A phenylalanine sits on one of the helices of the DUF1878 family protein from Bacillus, with a tyrosine beside it and a glutamate about a turn away on either side. This mix of aromatic rings and acids, along with the neighboring helices and loops, is the site for our binder, a 119-residue nanobody.

Target sequence: METIEKRIERLEYYQKLMLELVDLESWPLHHLVMKRKLSEEEVEELFYLCEELTVEYKNQKAEGFVGFTPLLQDFIGRLNEKLSPLETIEALHKEQLYQPLMLILKHTIIEQHSKSS

Starting nanobody: EVQLVESGGGLVQPGGSLRLSCAASGFTFNQSQMSWVRQAPGKGLEWVSYIISSFGHKNYADSVKGRFTISRDNSKNTLYLQMNSLRAEDTASYYCARNAHDGFDADVWGQGTLVTVSS

In silico complex, binder last:
């Protein structure tokens, strides 16, 4: 008779075998979600955040904004605490998700670093 | 040539159901973000639903949440919209669209399929 503990061990073994068959470097967001143990709900919250900020970015760009520090700070402040902002931005961009937003957020981080030096 | 071809529209009574299909060709469908957009007679375009290429993530306009379900079958290069509990205000031409990477800019459109909800 298989206990719950033995069933979990078997499923974890199957997960390990499946991960050996995939190139995780090509899937950095999938890898990040598993590494940081995000739930499905937490992943959905990430996507809703990106969608909302994509709309806000477009509105600000249409209004003639040329700097996006408040947008970046909103992203950082609302991002799940399990996730690093730069790592998350790069993972989304590499998996071709929300790329215009990810590019402007990364550019804004680089600008802030250059100014503080 | 990049093409999106909708089908499945028609006349249906209030409370009824329809399933729209969108056949895609000429691009890598399984890597593309896709939308349904509708236009009621004499009105502007209204975004209905959006599905990204991964994680199964979907979003809906508030007006259709709980009644409509977007889905995709990557093996058939087909996008679907299941419409349940239809109302008169759902009467519109429904367009399938491929999104540029930000989820709201469509770069390819289908011809549309008309859905009429009427007694």
């Amino acid at each position: 008779m298989e206990t719950i503990e033995k069933r979990i061990e078997r499923l974890e073994y199957y997960q390990k075998l499946m991960l050996e068959l995939v190139d995780l470097e090509s899937w950095p967001l999938h890898h990040l979600v598993m590494k940081r143990k995000l739930s499905e709900e937490e992943v959905e919250e990430l996507f809703y955040l990106c969608e909302e900020l994509t709309v806000e970015y477009k509105n600000q760009k249409a209004e003639g904004f040329v700097g996006f520090t408040p947008l970046l700070q909103d992203f950082i402040g609302r991002l799940n605490e399990k996730l690093s902002p730069l790592e998350t931005i790069e993972a989304l961009h590499k998996e071709q998700l929300y790329q215009p937003l990810m590019l402007i957020l990364k550019h804004t981080i680089i600008e802030q670093h250059s100014k503080s030096s | 040539e990049v093409q999106l071809v909708e089908s499945g529209g028609g006349l249906v009574q209030p409370g009824g159901s329809l399933r729209l299909s969108c056949a895609a060709s000429g691009f890598t469908f399984n890597q593309s973000q896709m939308s349904w957009v509708r236009q009621a007679p004499g009105k502007g375009l209204e975004w209905v639903s959006y599905i990204i290429s991964s994680f199964g993530h979907k979003n809906y306009a508030d007006s259709v949440k709980g009644r409509f379900t977007i889905s995709r079958d990557n093996s058939k290069n087909t996008l679907y919209l299941q419409m349940n509990s239809l109302r008169a205000e759902d009467t519109a031409s429904y367009y399938c669209a491929r999104n540029a990477h930000d989820g709201f800019d469509a770069d390819v459109w289908g011809q549309g399929t008309l859905v009429t909800v009427s007694s």

All structures here are computed, and the effect of each mutation is inferred from those predictions rather than measured. Residues are numbered sequentially along each chain, not by an antibody scheme.

At the start, the nanobody's CDR2 loop covers that phenylalanine, target Phe47, and its surroundings, while CDR3 reaches toward target Lys58 and the loop around Tyr98. Each round mutates the best design so far, which we call the parent sequence.

Round 1 changes Ser54 to Asn and Asn59 to Ser in CDR2, and Asn99 to Lys and His101 to Phe in CDR3. The effect on the target is a probable improvement. Where Ser54 only grazed the surface, the longer Asn hydrogen-bonds to target His30. Ser59 keeps the hydrogen bond to target Glu51 but leaves Tyr48, and Lys99 finds target Gln96. Phe101 gives up the histidine's backbone hydrogen bond to target Tyr98, and the binder's Asp105 loses its salt bridge to Lys58. Elsewhere, binder Tyr50 gains a hydrogen bond to Glu51, and CDR1 settles against target Trp27 and Leu97. No single mutation can take the credit, and all four enter the parent sequence.

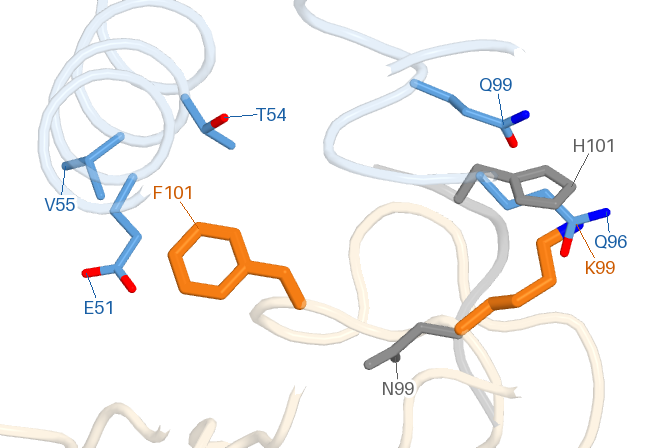
His101 to Phe and Asn99 to Lys near target Gln96 and Gln99, with the old binder laid onto the new pose, old side chains in gray, new ones in orange and target residues in blue. Here and below, any dashes link polar atoms that lie close in one sampled model; the discussion ignores those that don't recur across predictions.

Round 2 tries Tyr50 to Thr and Ser59 to Asp in CDR2, with Phe101 to Leu and Phe104 to Val in CDR3. This yields a binder predicted to grip the target far less firmly than the parent sequence. Tyr50 had packed against and hydrogen-bonded to target Glu51 and Tyr98, and the short Thr reaches neither. Asp59 also loses Glu51, plausibly because two acids repel. The pose shifts and binder Asn54 leaves His30. New contacts from Leu101 to the target's Tyr98 loop, and from Val104 to Thr54 and Val55, apparently cannot compensate.

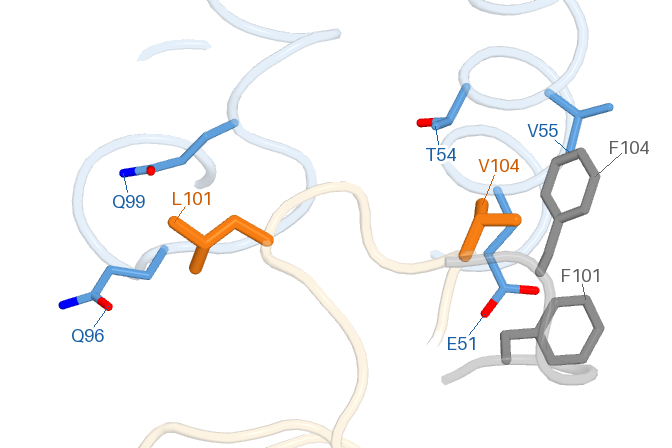
Phe101 to Leu and Phe104 to Val near target Thr54, Val55, Gln96 and Gln99, with the old binder laid onto the new pose.

Round 3 combines Ser59 to Gly, Lys99 to Tyr, Phe101 to Ser and Phe104 to Leu. The variant is predicted to bind much less avidly than the parent sequence. It has no reliable pose, so we can only consider what is removed: the hydroxyl that bonded to target Glu51, the lysine against Gln96, and the ring at 104 that lay on Tyr57, Lys58 and Pro100. Any of these could matter.

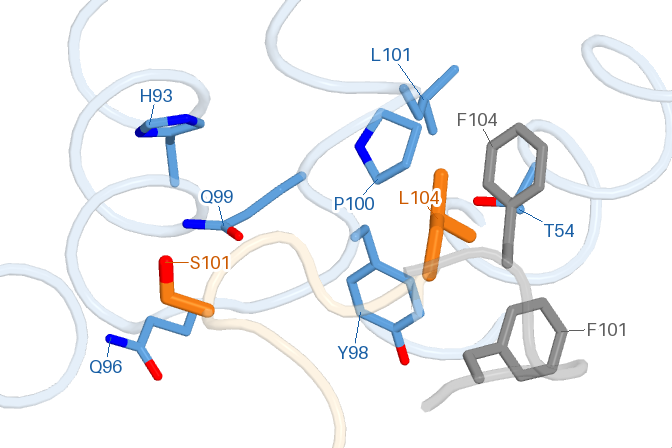
Phe104 to Leu and Phe101 to Ser near target Tyr98, Gln99 and Pro100, with the variant laid onto the parent's pose.

Round 4 changes only Gln33 to His, in CDR1, and the result is a probable improvement. Both side chains hydrogen-bond to the backbone of target Glu95 and rest against Leu97, so the contacts don't explain the gain. Perhaps a rigid ring holds that arrangement more readily than a flexible amide. His33 joins the parent sequence.

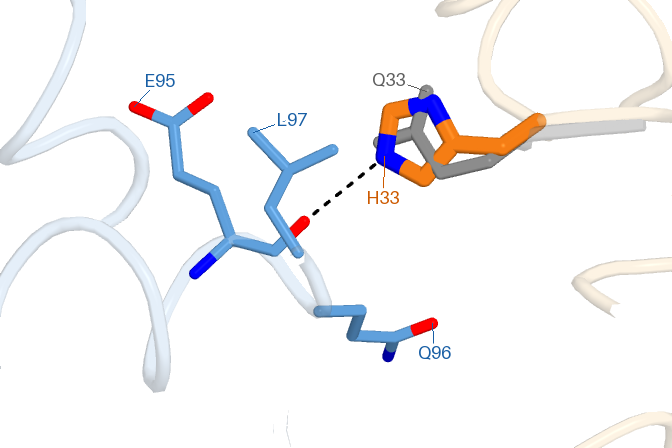
Gln33 to His beside target Glu95, Gln96 and Leu97.

Round 5 brings Phe55 to Ser, Ser59 to Ala, Asp102 to Gly and Phe104 to Leu. The modelled grip is far weaker than that of the parent sequence, and no dependable pose emerges. Phe55, in CDR2, had filled a largely hydrophobic patch formed by target Leu29, His30, Val33, Val43 and Phe47, which a small polar serine is poorly suited to cover. That is the leading suspect, since the two CDR3 residues were only brushing the target, though Ala59 also forfeits the hydrogen bond to Glu51.

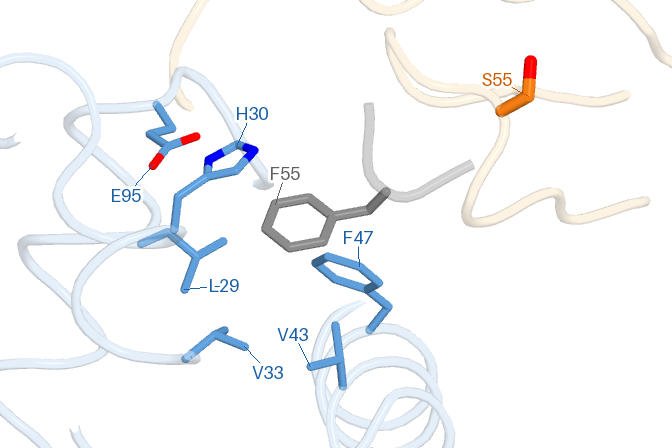
Phe55 to Ser among target Leu29, His30, Val33, Val43 and Phe47, with the variant laid onto the parent's pose.

Round 6 makes Ile52 to Lys, Asn54 to His and His57 to Glu in CDR2, plus Lys99 to Ser. This variant is expected to bind far less avidly than the parent sequence. The model cannot place it with confidence, but the chemistry suggests two problems. Ile52 was tucked against target Phe47, Leu97 and Tyr98, an awkward place for a charge. His57 hydrogen-bonded to target Glu44, so Glu would put acid next to acid.

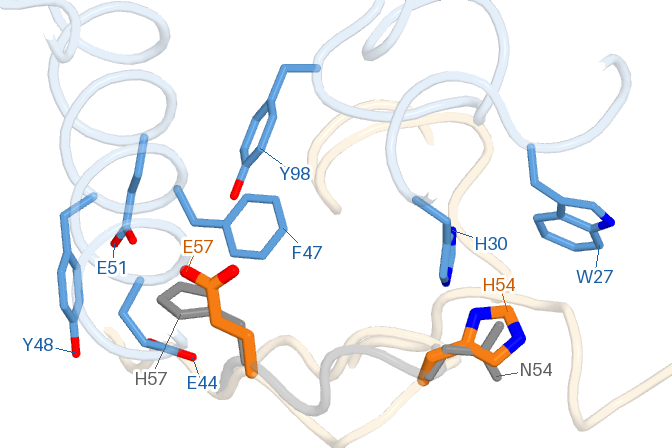
His57 to Glu and Asn54 to His near target His30, Glu44, Phe47 and Tyr48, with the variant laid onto the parent's pose.

Round 7 tests Asn54 to Asp, His57 to Tyr, Lys99 to Met and Phe104 to Gly. A large impairment is probable, again without a trustworthy pose. Asp lacks the amide that Asn54 offered target His30, and Tyr, though aromatic, may be too long to reproduce the histidine's bond to Glu44. The two CDR3 residues had only light contacts to lose, although glycine could loosen their loop.

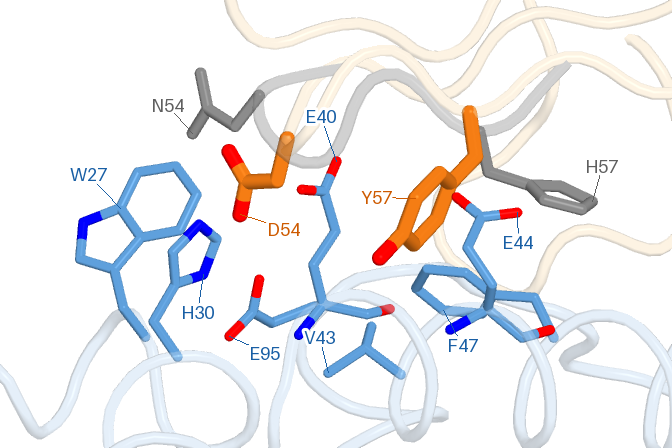
His57 to Tyr and Asn54 to Asp near target His30, Glu44 and Phe47, with the variant laid onto the parent's pose.

Round 8 swaps Ile52 to Met, Phe55 to Ala, Ser59 to Val and Lys99 to Arg. The resulting binder is predicted to hold on much less firmly than the parent sequence, and its position is unresolved. Alanine is nonpolar but probably too small for the patch around target Val33 and Phe47. Val59 has no hydroxyl for target Glu51, and Met52 trades a branched side chain for a flexible one, so the blame cannot be assigned.

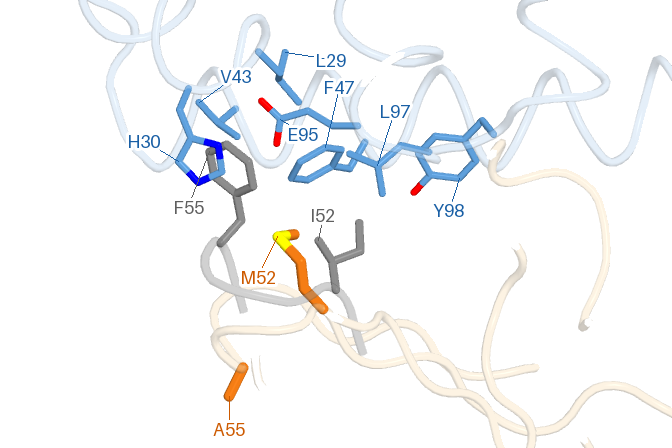
Ile52 to Met and Phe55 to Ala near target Leu29, Phe47, Leu97 and Tyr98, with the variant laid onto the parent's pose.

Round 9 introduces Gln31 to Ile, Asn54 to Ala, His57 to Lys and Asp102 to Glu, one or more in every CDR. Computed binding is far weaker than for the parent sequence. No convincing pose remains to inspect. Gln31 had leaned on target Trp27, Ala54 cannot keep the side-chain hydrogen bond to His30, and Lys57 removes the ring that sat against Phe47 and Tyr48.

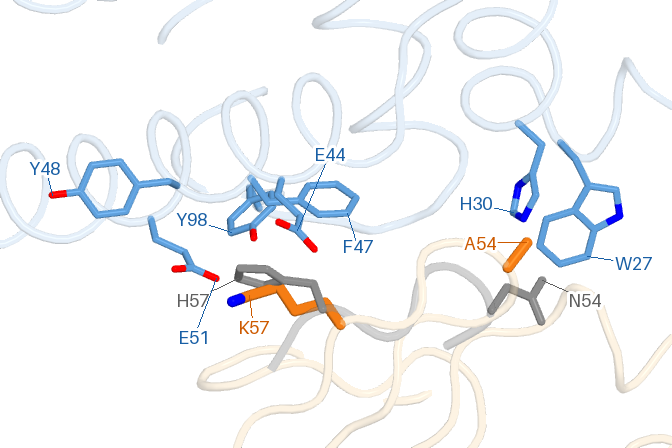
His57 to Lys and Asn54 to Ala near target His30, Glu44, Phe47 and Tyr48.

Round 10 pairs Phe55 to Leu with Asp105 to Arg, for a probable large impairment. Leu55 still touches target Leu29, His30 and Phe47, but falls short of Val33 and Val43. Arg105, in CDR3, makes no lasting contact, where Asp had only skimmed target Pro100. The charge reversal may contribute, but the lost packing suggests that this patch needs the reach of a full ring as well as a greasy side chain.

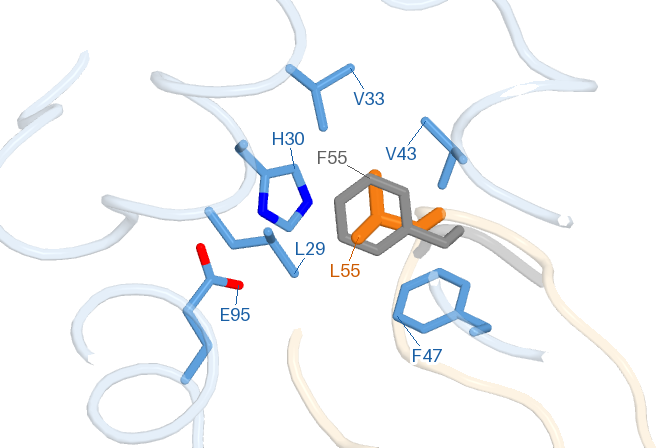
Phe55 to Leu among target Leu29, His30, Val33, Val43 and Phe47.

Round 11 takes His57 to Lys by itself. This yields a binder whose predicted grip is far weaker than that of the parent sequence, with no credible pose. Lysine might seem a natural partner for target Glu44, but histidine both hydrogen-bonds to that acid and packs against Phe47 and Tyr48. A compact polar ring appears to fit where a long charged chain does not. This mutation alone could account for round 9.

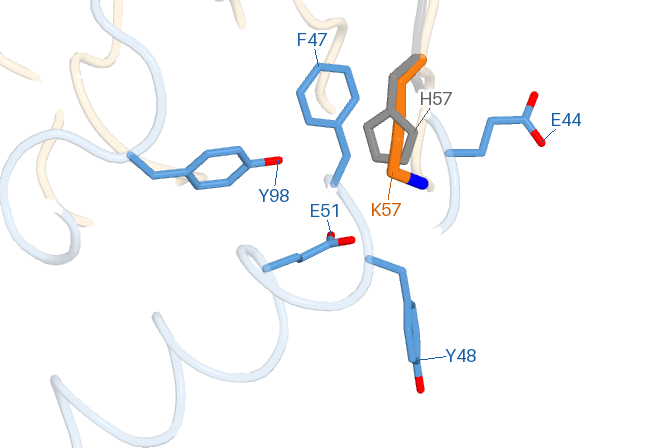
His57 to Lys beside target Glu44, Phe47, Tyr48 and Glu51.

Round 12 changes Phe101 to Leu and Asp102 to Leu in CDR3. The variant is predicted to bind more avidly than the parent sequence. Phe101 has by now come to rest on target Leu97 and Tyr98, and Leu keeps both contacts. Asp102 had only hovered near the helix, whereas Leu102 packs against target Glu51 and Thr54 and makes a backbone hydrogen bond to Lys58. Removing an acid near Glu51 plausibly helps, although neither mutation is tested alone. Both enter the parent sequence.

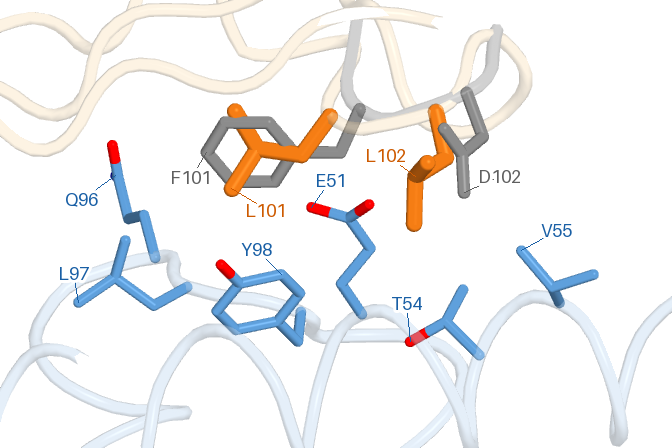
Asp102 to Leu and Phe101 to Leu near target Glu51, Thr54, Leu97 and Tyr98.

Round 13 tries Tyr50 to Met and Leu101 to Asp, a probable impairment. Met50 still packs on target Tyr98, but loses the tyrosine's hydrogen bonds and its contact with Glu51. Asp101 bonds to the backbone of target Tyr98 and Gln99 while leaving Leu97, and binder Leu102 slips off Thr54. The new polar contacts do not seem to repay these losses.

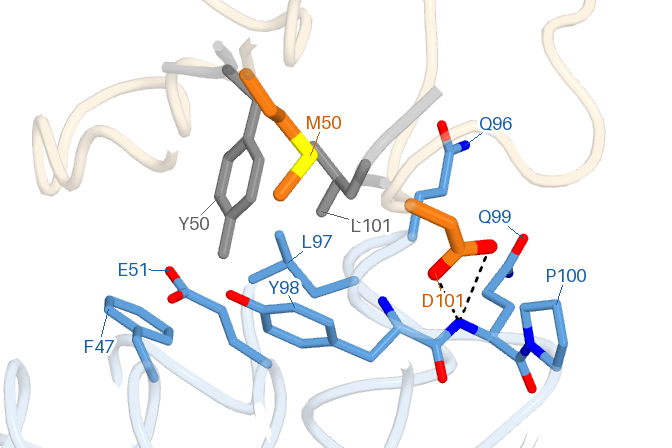
Leu101 to Asp and Tyr50 to Met near target Glu51, Leu97, Tyr98 and Gln99.

Round 14 makes the single change Leu102 to Tyr. The binder is predicted to grip about as firmly as the parent sequence. Tyr keeps target Thr54 but drops Glu51 and the bond to Lys58, and binder Lys99 and Phe104 shed contacts too. The contacts alone don't explain the tie, which suggests this edge of the interface is forgiving. Leu102 stays.

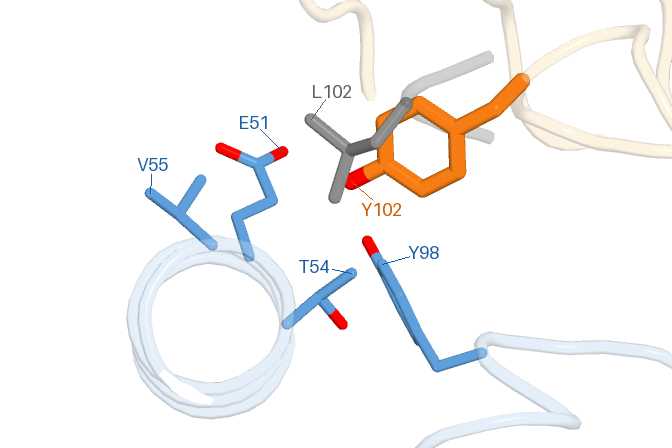
Leu102 to Tyr near target Glu51, Thr54, Val55 and Tyr98.

Round 15 combines Ile52 to Trp, Asn54 to Lys, Leu101 to Ala and Phe104 to Tyr. Expected binding falls far below that of the parent sequence, and the model finds no firm pose. Trp may overcrowd the space between target Phe47, Leu97 and Tyr98, while Ala101 offers those last two little to pack against. Lys54 also replaces the amide that bonded to target His30.

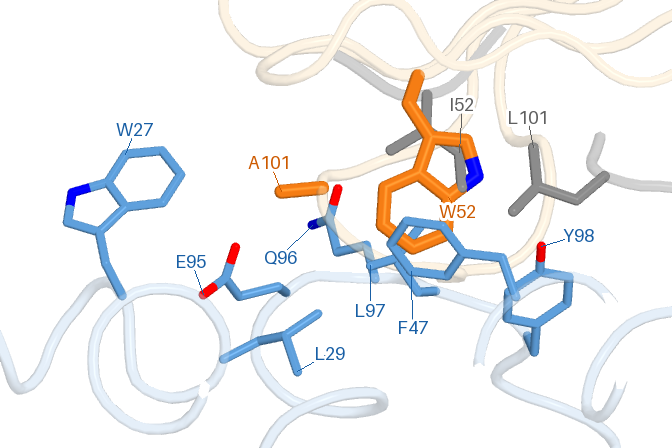
Ile52 to Trp and Leu101 to Ala near target Phe47, Leu97 and Tyr98, with the variant laid onto the parent's pose.

Round 16 pairs Tyr50 to Asn with Leu102 to Tyr, and impairment is probable. Asn50 makes no steady contact. Tyr102 takes up both of the old tyrosine's partners, hydrogen-bonding to target Glu51 and packing on Tyr98, while binder Leu101 loses Tyr98. Since Tyr102 alone was neutral, the loss most likely comes from giving up Tyr50.

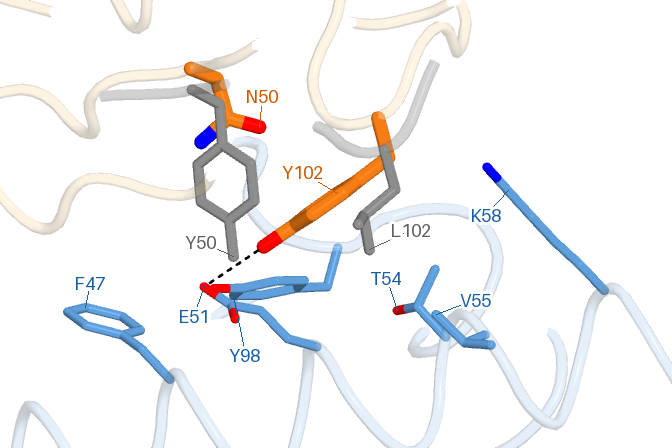
Leu102 to Tyr and Tyr50 to Asn near target Glu51, Thr54, Lys58 and Tyr98.

Round 17 changes Phe104 to Tyr in CDR3. The modelled grip roughly matches that of the parent sequence. Either ring lies against target Thr54, Lys58 and Pro100, and the hydroxyl adds no bond. Binder Tyr50 loses its packing on Glu51 and Leu102 its bond to Lys58, at no evident cost. The other mutations therefore probably explain round 15, and Phe104 stays.

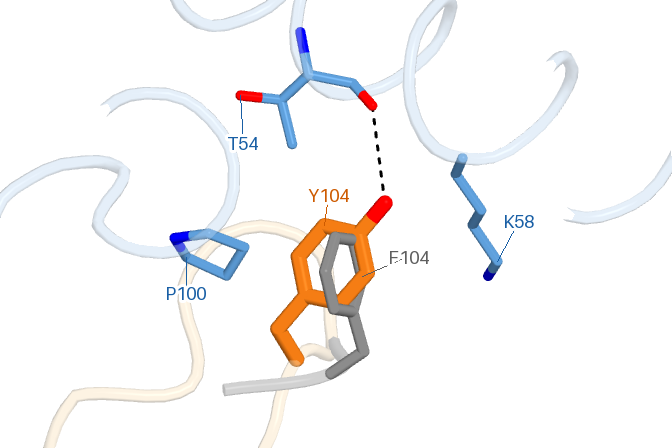
Phe104 to Tyr against target Thr54, Lys58 and Pro100.

The best design overall is the one from round 12, carrying His33, Asn54, Ser59, Lys99, Leu101 and Leu102. Its interface is confidently modelled, and it is predicted to bind far better than the starting nanobody.

Final nanobody: EVQLVESGGGLVQPGGSLRLSCAASGFTFNQSHMSWVRQAPGKGLEWVSYIISNFGHKSYADSVKGRFTISRDNSKNTLYLQMNSLRAEDTASYYCARKALLGFDADVWGQGTLVTVSS

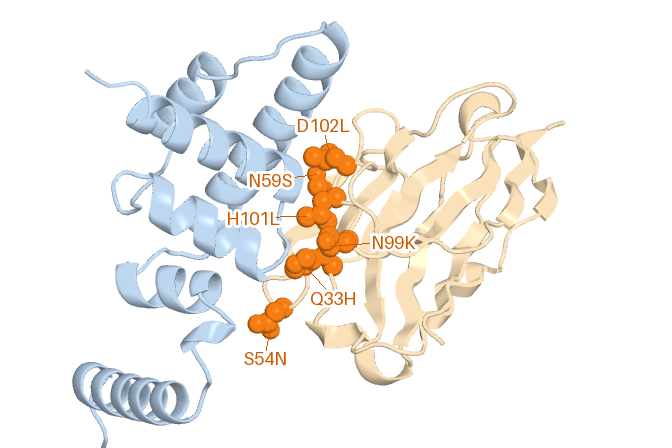
The final complex, with the target in pale blue, the binder in pale orange and the side chains that differ from the start as orange spheres.

The predictions favor a binder anchored by CDR2 around target Phe47. The clearest preferences are His57, which joins a hydrogen bond to Glu44 with aromatic packing, and Tyr50, which spans Glu51 and Tyr98. Phe55 appears to need its whole ring to cover the patch from Leu29 to Val43. Ile52 against the hydrophobic surface, Asn54 at His30 and Ser59 at Glu51 also look worth keeping, though they were only changed alongside other residues.

Around that core, the models favor His33 against the target's Glu95 backbone, Leu101 on Leu97 and Tyr98, and a sizable uncharged residue at 102, either Leu or Tyr. Position 104 accepts Phe or Tyr. They argue against shrinking the rings at 50 and 55, putting lysine at 57, and, more tentatively, burying a charge at 52 or placing acids beside target Glu44 and Glu51.